# Side-chain swaps in a minibinder against AF_1993

The target is the uncharacterized protein AF_1993 from Archaeoglobus fulgidus.

Target sequence: NYYYEANYDKELVAYDEGVFNDRVHFTSELLGPGTYRIIAGGTGIVEDIEIIDRSGNVVAKHEDTTNLLYGSSNSFVVRVNYAPPNPGEEYEATIEIYRYVEK

Starting binder sequence: SKVRITIKIEADSPEEAKKLLEEILKFALELARKLGIYVRYRIKIEDGTIEIEIFVEAEDPEVAREFAKKIEQLAREIADQMGVKVEITIEVE

Predicted complex (target, then binder):
């Protein structure tokens, strides 16, 4: 992880945070081609990170990480789905998206 | 047609693994642009290994398979030149 970042600059392209008590999602703006780091956090459950193509189709669903390193030759949208740790419990949700650029 | 190429890179140094990854991605993106095909990729970095999954979608199944074959050939060739171990899996979906 740190090896990849040592040779690239990161540009923050999306950030959001909030406090919720129900299922919510974050949906990014349309992101251009490139390599991105998507970090979902907080005190709730991150259920998945979805990749959505320009036509609105979900082309990938990642349930195995909250720190995804992903790229595409086309534009795409990121959607992250959050849930409370227990029904009705208040939780924090955060999202950071960085675009990698060559140094 | 959909093809998934998984390349697991094991190198003595993280710099060698990163270099091979960058060469593979550079070639894959250039070839995808020339062939007019859509590629997506996921990179996983764990204890001394880098894994890249490349997802290819093309109308013509033969184009997708040819893309995957060329990526595999390049990855093995550069890995040999660098003395880096790779494991490559190609799956048709």
């Amino acid at each position: 992880n740190y090896y990849y970042e040592a040779n690239y600059d990161k540009e923050l392209v999306a950030y959001d945070e909030g406090v919720f008590n129900d299922r919510v999602h974050f949906t990014s703006e349309l992101l251009g081609p490139g390599t991105y780091r998507i970090i979902a956090g907080g005190t709730g459950i991150v259920e998945d990170i979805e990749i959505i193509d320009r036509s609105g189709n979900v082309v990938a669903k990642h349930e195995d990480t909250t720190n995804l390193l992903y790229g595409s030759s086309n534009s795409f949208v990121v959607r992250v789905n959050y849930a409370p740790p227990n029904p009705g419990e208040e939780y924090e949700a955060t999202i950071e998206i960085y675009r990698y650029v060559e140094k | 047609s959909k093809v998934r190429i998984t390349i697991k890179i094991e190198a003595d140094s993280p710099e060698e693994a990163k270099k091979l990854l960058e060469e593979i991605l550079k070639f894959a993106l250039e070839l995808a642009r020339k062939l007019g095909i859509y590629v997506r990729y996921r990179i996983k970095i764990e204890d001394g290994t880098i894994e890249i999954e490349i997802f290819v979608e093309a109308e013509d199944p033969e184009v997708a398979r040819e893309f995957a074959k060329k990526i595999e050939q390049l990855a093995r060739e550069i890995a040999d030149q660098m003395g880096v171990k790779v494991e490559i899996t190609i799956e048709v979906e």

Every structure and binding effect we discuss is a computed prediction, and none has been measured.

1. We begin with Y38T/E57Y in the binder. Y38, on strand 2, rests against the target's N74, while E57, on strand 3, has no lasting target contact. With these swaps, the binder is expected to bind more tightly, so both are kept. T38 hydrogen-bonds to N74 and Y57 grazes the target's V59, though the binder's R40 loses its hydrogen bond to the target's Y70. A short hydroxyl side chain may suit the asparagine amide, but we cannot credit either swap alone.

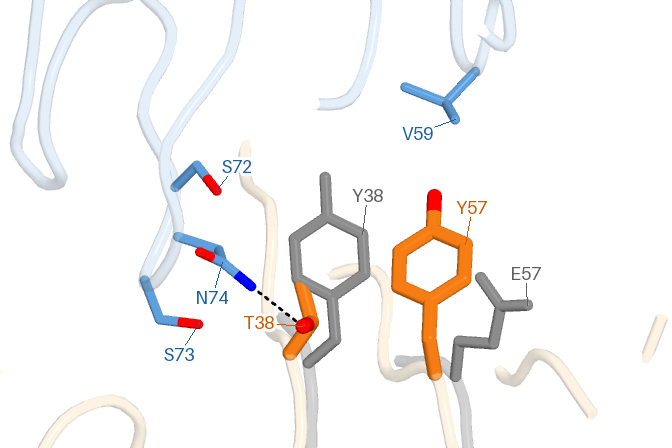
Y38T/E57Y beside the target's V59, S72, S73 and N74, with old side chains gray, new ones orange and target residues blue. Each close-up shows one of several predicted models, with close polar atoms joined by dashes; some don't hold up in repeat predictions, and the text doesn't count them.

2. Next comes L25F/Y57E. L25, on helix 1, makes no regular contact with the target, and Y57 only brushes the target's V59. Benchmarked against the best design so far, this variant ranks lower for predicted binding and is dropped. F25 just reaches the target's Y4, E57 loses touch with V59, and the binder's L29 comes off the target's S73. The bulkier ring might shift the helix, although either swap could be responsible.

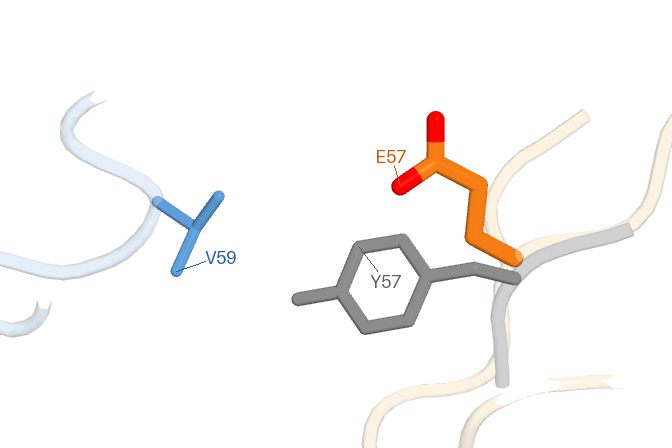
Y57E beside the target's V59.

3. Now consider L21F/Y57E. L21, on helix 1, lightly touches the target's Y4, as Y57 does the target's V59. The modelled association seems to hold, and we keep the round 1 design. F21 sits more fully against Y4, while E57 has no steady partner. A gain at one site might offset a loss at the other, or both may matter little.

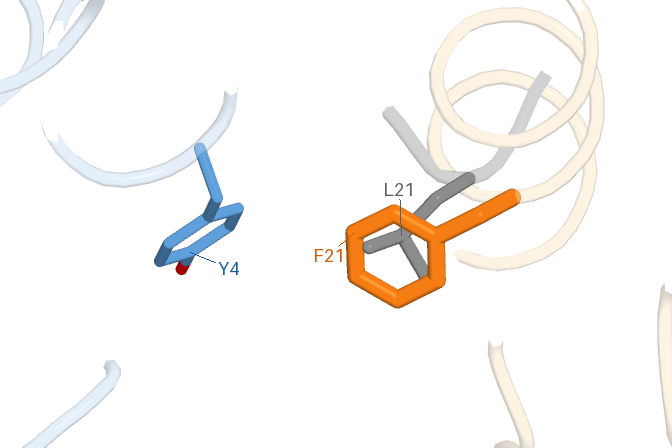
L21F beside the target's Y4.

4. This round makes a single swap, Y57I, replacing the tyrosine that skims the target's V59. The predicted interaction gains strength over the best design so far, and I57 is carried forward. It has no persistent target contact, so contacts do not explain the gain. One possibility is that isoleucine, a branched residue well suited to sheets, steadies strand 3.

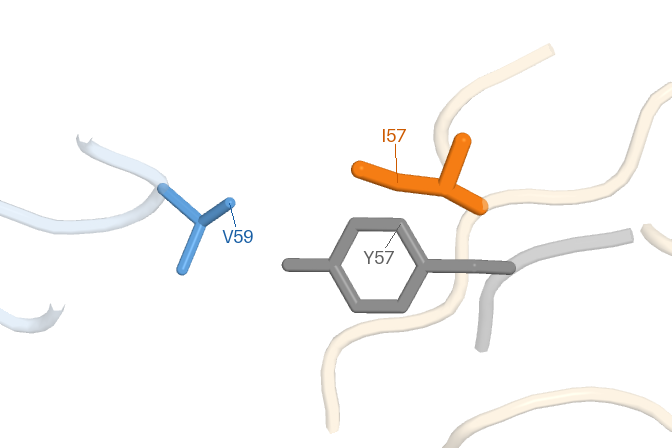
Y57I beside the target's V59.

5. We turn to K18L/K19R/K26R/I57E. The three lysines lie on helix 1, and of the four residues only K18 engages the target, at N7. The computed binding verdict is favorable, and all four swaps stay. L18 lies against the target's Y4 as well as N7, while R19, R26 and E57 remain out of contact. A nonpolar leucine plausibly suits that aromatic ring better than a charged lysine does, but its contribution is not isolated. Notice that position 57 is back to its starting glutamate.

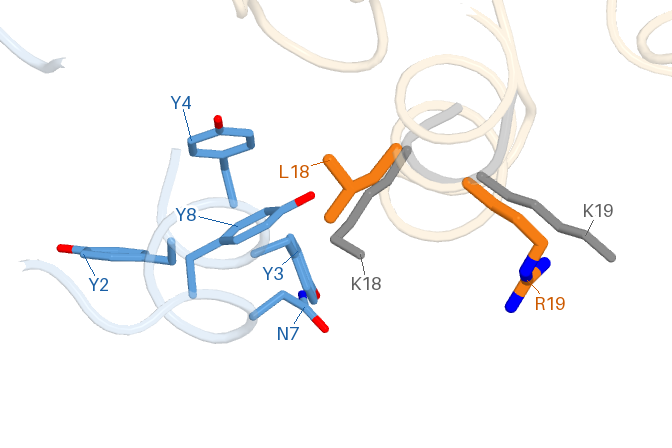
K18L/K19R with the target's Y2, Y3, Y4, N7 and Y8.

6. Here the swap is R40H, on strand 2, where arginine lies across the target's V59 and Y70. The binder is expected to bind about as tightly, so R40 stays. H40 keeps both neighbors, adds the target's S72, and hydrogen-bonds to Y70 and S72. Meanwhile, the binder's P14 and L18 trade the target's Y3, Y4 and N7 for its Y2, and the binder's L21 meets Y3. That rearrangement along the helix may offset the new bonds.

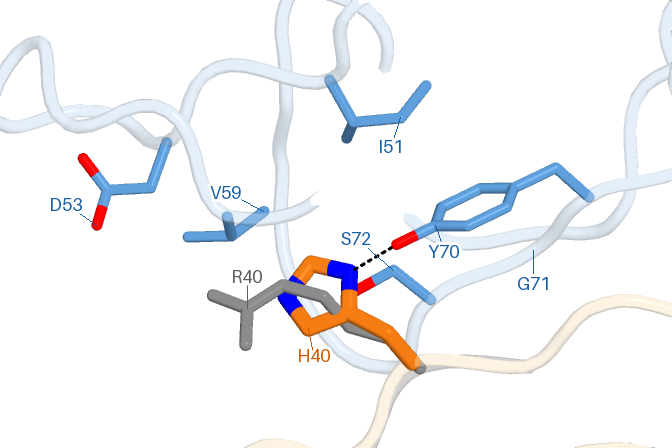
R40H among the target's V59, Y70, G71 and S72.

7. Take L18F/T38F/V39I. L18 touches the target's Y4 and N7, T38 hydrogen-bonds to its N74, and V39, on strand 2, pairs backbone to backbone with its S73. Against the best design so far, the variant ranks about equally for predicted binding and is set aside. F18 extends to the target's Y3 and Y8, F38 rests on N74 without the hydrogen bond, and the I39 backbone adds a bond to the target's S72. The binder's R42 also loses its hydrogen bond to the target's H62, so broader packing may be balanced by polar losses.

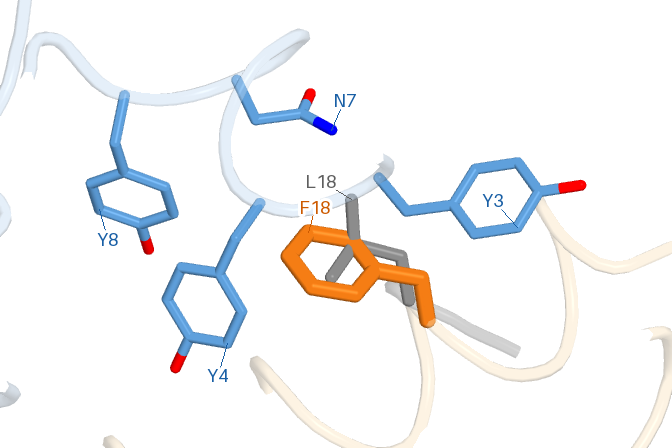
L18F with the target's Y3, Y4, N7 and Y8.

8. The swap I50F changes a strand 3 residue that has no regular target contact. In the model, the association seems to hold, and the swap is not adopted. F50 makes no steady contact either, which may be why little changes. Elsewhere, the binder's I43 meets the target's Y4, and its R42 touches the target's H62 without their hydrogen bond.

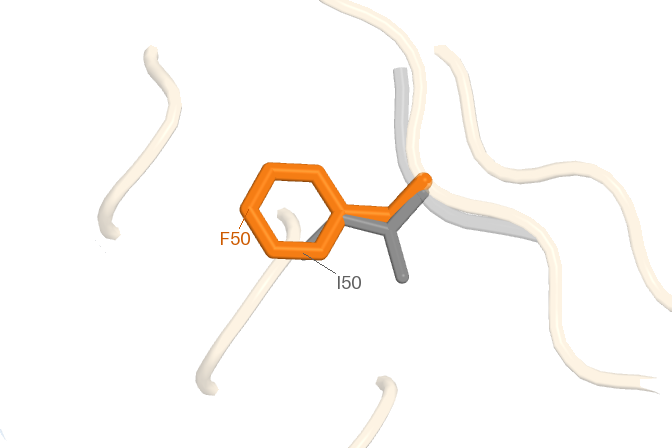
I50F, with no target residue near enough to be drawn.

9. Now we have L18F/T38F, replacing the leucine against the target's Y4 and N7 and the threonine bonded to its N74. The predicted interaction keeps roughly the strength of the best design so far, which remains that of round 5. F18 again spreads over the target's Y3, Y4, N7 and Y8, and the binder's E15 hydrogen-bonds to Y3. The hydrogen bonds to the target's N74 and H62 disappear, suggesting the same trade as in round 7.

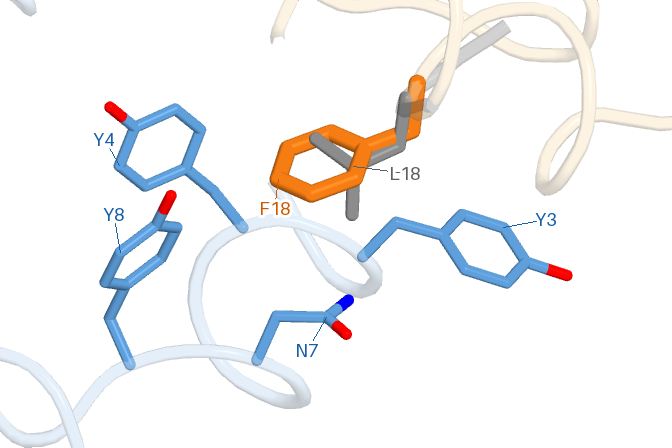
L18F beside the target's Y3, Y4, N7 and Y8.

10. Next is R19K/R26K/T38I. Neither helix 1 arginine engages the target, while T38 hydrogen-bonds to the target's N74. The computed binding verdict is neutral, and none of the swaps is kept. The lysines also stay out of contact, and I38 simply leans on N74. This suggests that neither the arginines nor that hydrogen bond is essential.

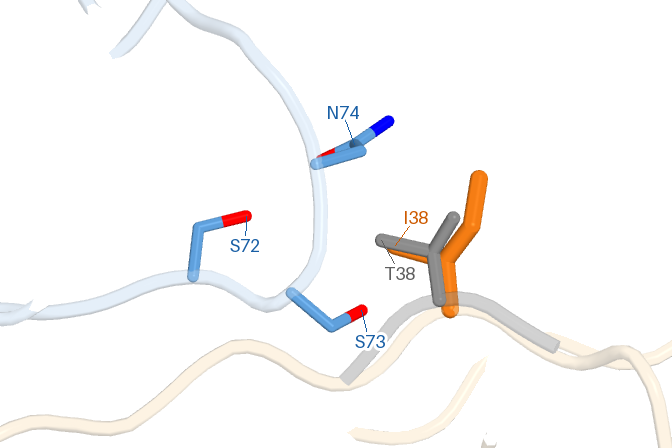
T38I beside the target's S72, S73 and N74.

11. This round tries L18F/I50F. L18 sits against the target's Y4 and N7, and I50 has no steady partner on the target. The binder is expected to bind slightly more tightly, and both swaps go forward. F18 keeps those neighbors, and both new rings contact the target's Y3. The binder's I45 also reaches Y3, its I43 reaches Y4, and its Y41 hydrogen-bonds to the backbone of the target's G34. Recall that I50F was neutral alone, as was L18F in other company. The rings may therefore cooperate, forming a small aromatic cluster around Y3.

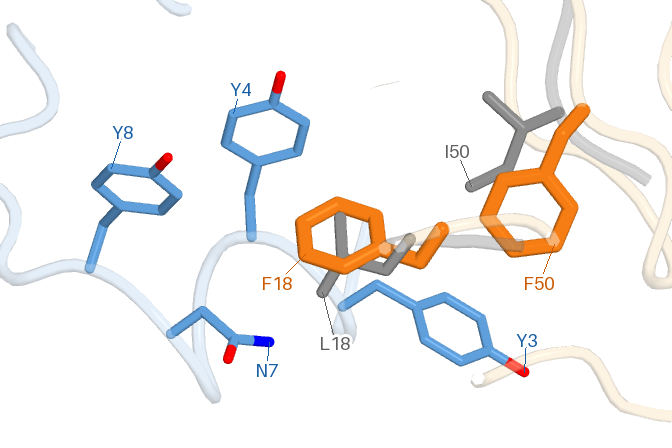
L18F/I50F with the target's Y3, Y4, N7 and Y8.

12. We now see T38F alone, removing a threonine that both touches and hydrogen-bonds to the target's N74. Benchmarked against the best design so far, it ranks about equally for predicted binding, so T38 stays. F38 keeps the contact without the bond. Elsewhere, the binder's K44 gains a salt bridge to the target's D64, while packing on the target's Y8 and S73 is reduced. The hydroxyl at position 38 appears dispensable.

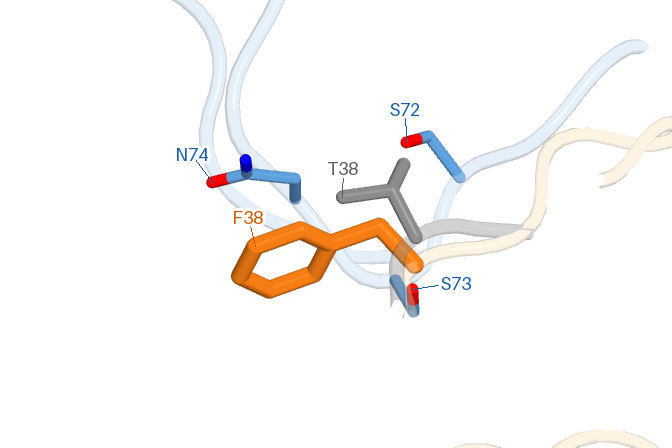
T38F beside the target's S72, S73 and N74.

13. Consider E10T/T38F/V39I. E10, on strand 1, is out of contact, while T38 bonds to the target's N74 and V39 to its S73. The modelled association seems to hold, and we stay with the round 11 design. T10 finds no partner, F38 rests on N74, and I39 keeps the S73 pairing while adding a bond to the target's S72. Position 39 works through its backbone, which may explain why an extra methyl group matters little.

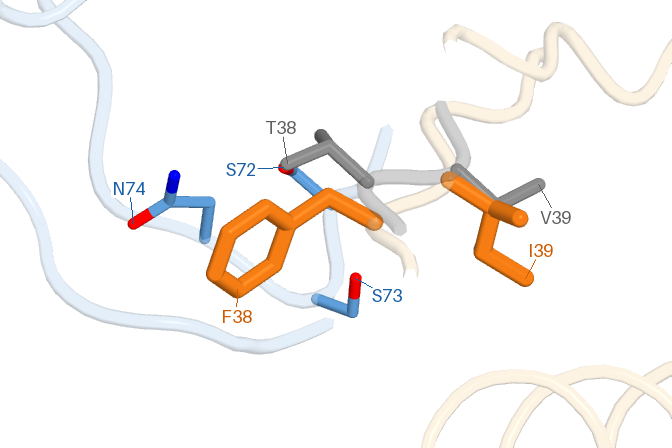
T38F/V39I beside the target's S72, S73 and N74.

14. The next swaps are R33Y/T38I/V39I. R33, on helix 1, has no lasting target contact, and T38 and V39 bond to the target's N74 and S73, respectively. The predicted interaction keeps about the same strength, and the swaps are left behind. Y33 stays off the target, I38 touches N74, and I39 preserves the backbone bonds. Like the residues it replaces, isoleucine favors strands, so the pairing is probably undisturbed.

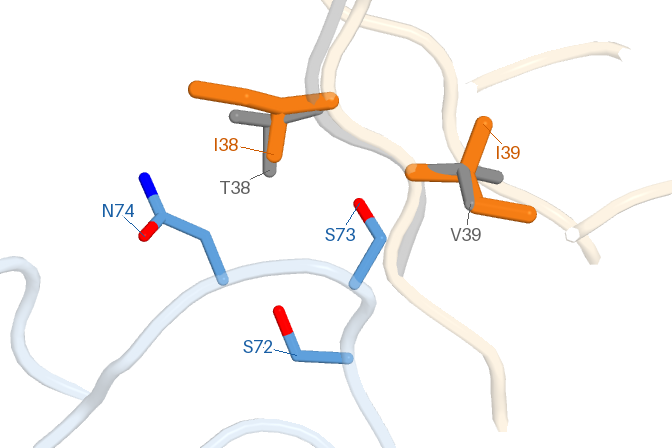
T38I/V39I beside the target's S72, S73 and N74.

15. Now look at T38F/F55W. T38 bonds to the target's N74, whereas F55, on strand 3, makes no regular target contact. The computed binding verdict is neutral, so neither swap is retained. F38 lies on N74, and W55 only grazes the target's Y70. Such a glancing contact probably buries too little surface to help.

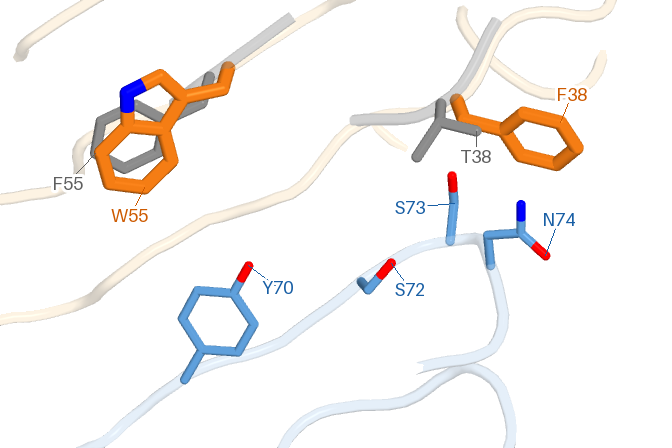
T38F/F55W with the target's Y70, S72, S73 and N74.

16. This round brings V39I/R65E/I71L. V39 pairs with the target's S73, while R65 and I71, on helix 2, do not engage the target. The binder is expected to bind about as tightly, and the swaps are not kept. The I39 backbone adds a bond to the target's S72, and E65 and L71 remain out of contact. The binder's E57 comes near the target's D53, and repulsion between these acids might cancel a small gain.

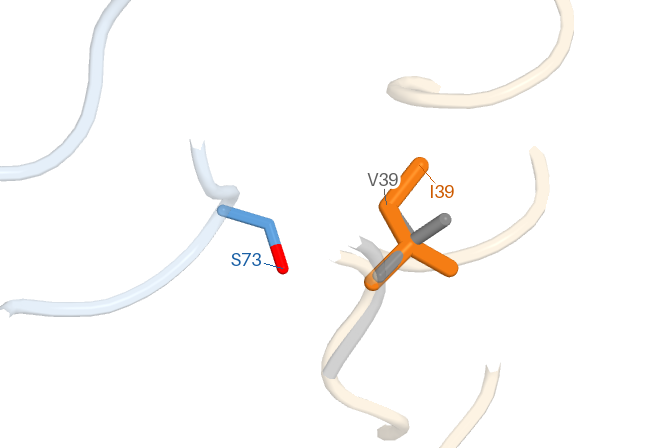
V39I beside the target's S73.

The best design overall comes from round 11 and differs from the start by K18F/K19R/K26R/Y38T/I50F. It ranks far above the starting design for predicted binding, and its interface is modelled with confidence.

Final binder sequence: SKVRITIKIEADSPEEAFRLLEEILRFALELARKLGITVRYRIKIEDGTFEIEIFVEAEDPEVAREFAKKIEQLAREIADQMGVKVEITIEVE

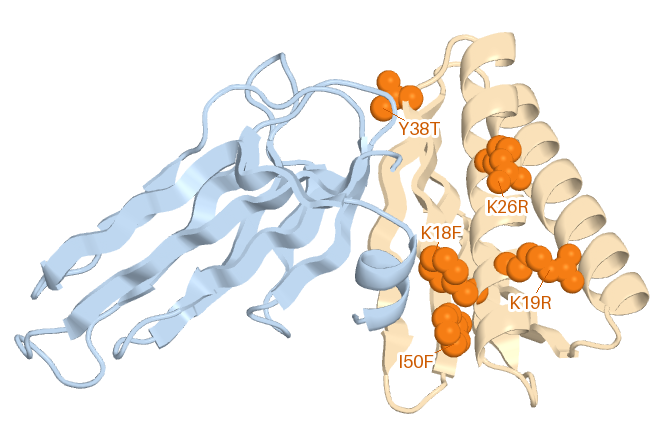
The whole final complex, with the target pale blue, the binder pale orange and side chains that differ from the start as orange spheres.

So what does this target want? The predictions favor a binder strand that pairs with the target's own, with V39, Y41 and I43 bonding backbone to backbone with the target's S73, G71 and L69. Valine and isoleucine both serve at position 39. The binder's Y41 also hydrogen-bonds to the target's G34 and T35, and its positively charged R42 meets the target's H62, D64 and L68, though neither binder residue was varied. Position 40 accepts arginine or histidine over the target's V59 and Y70, and position 38 accepts threonine, isoleucine or phenylalanine beside its N74.

The predictions also favor a nonpolar surface around the target's Y3 and Y4. The binder's P14, I43 and I45 contribute to it, and phenylalanines at both 18 and 50 give a slight edge. Nearby, the binder's E22 supplies a polar partner for the target's Y8.

The combination to avoid is L25F/Y57E, which is predicted to weaken binding. Beyond that, the models give little reason to add bulk for a glancing contact, or to count on an extra hydrogen bond when other contacts shift along with it.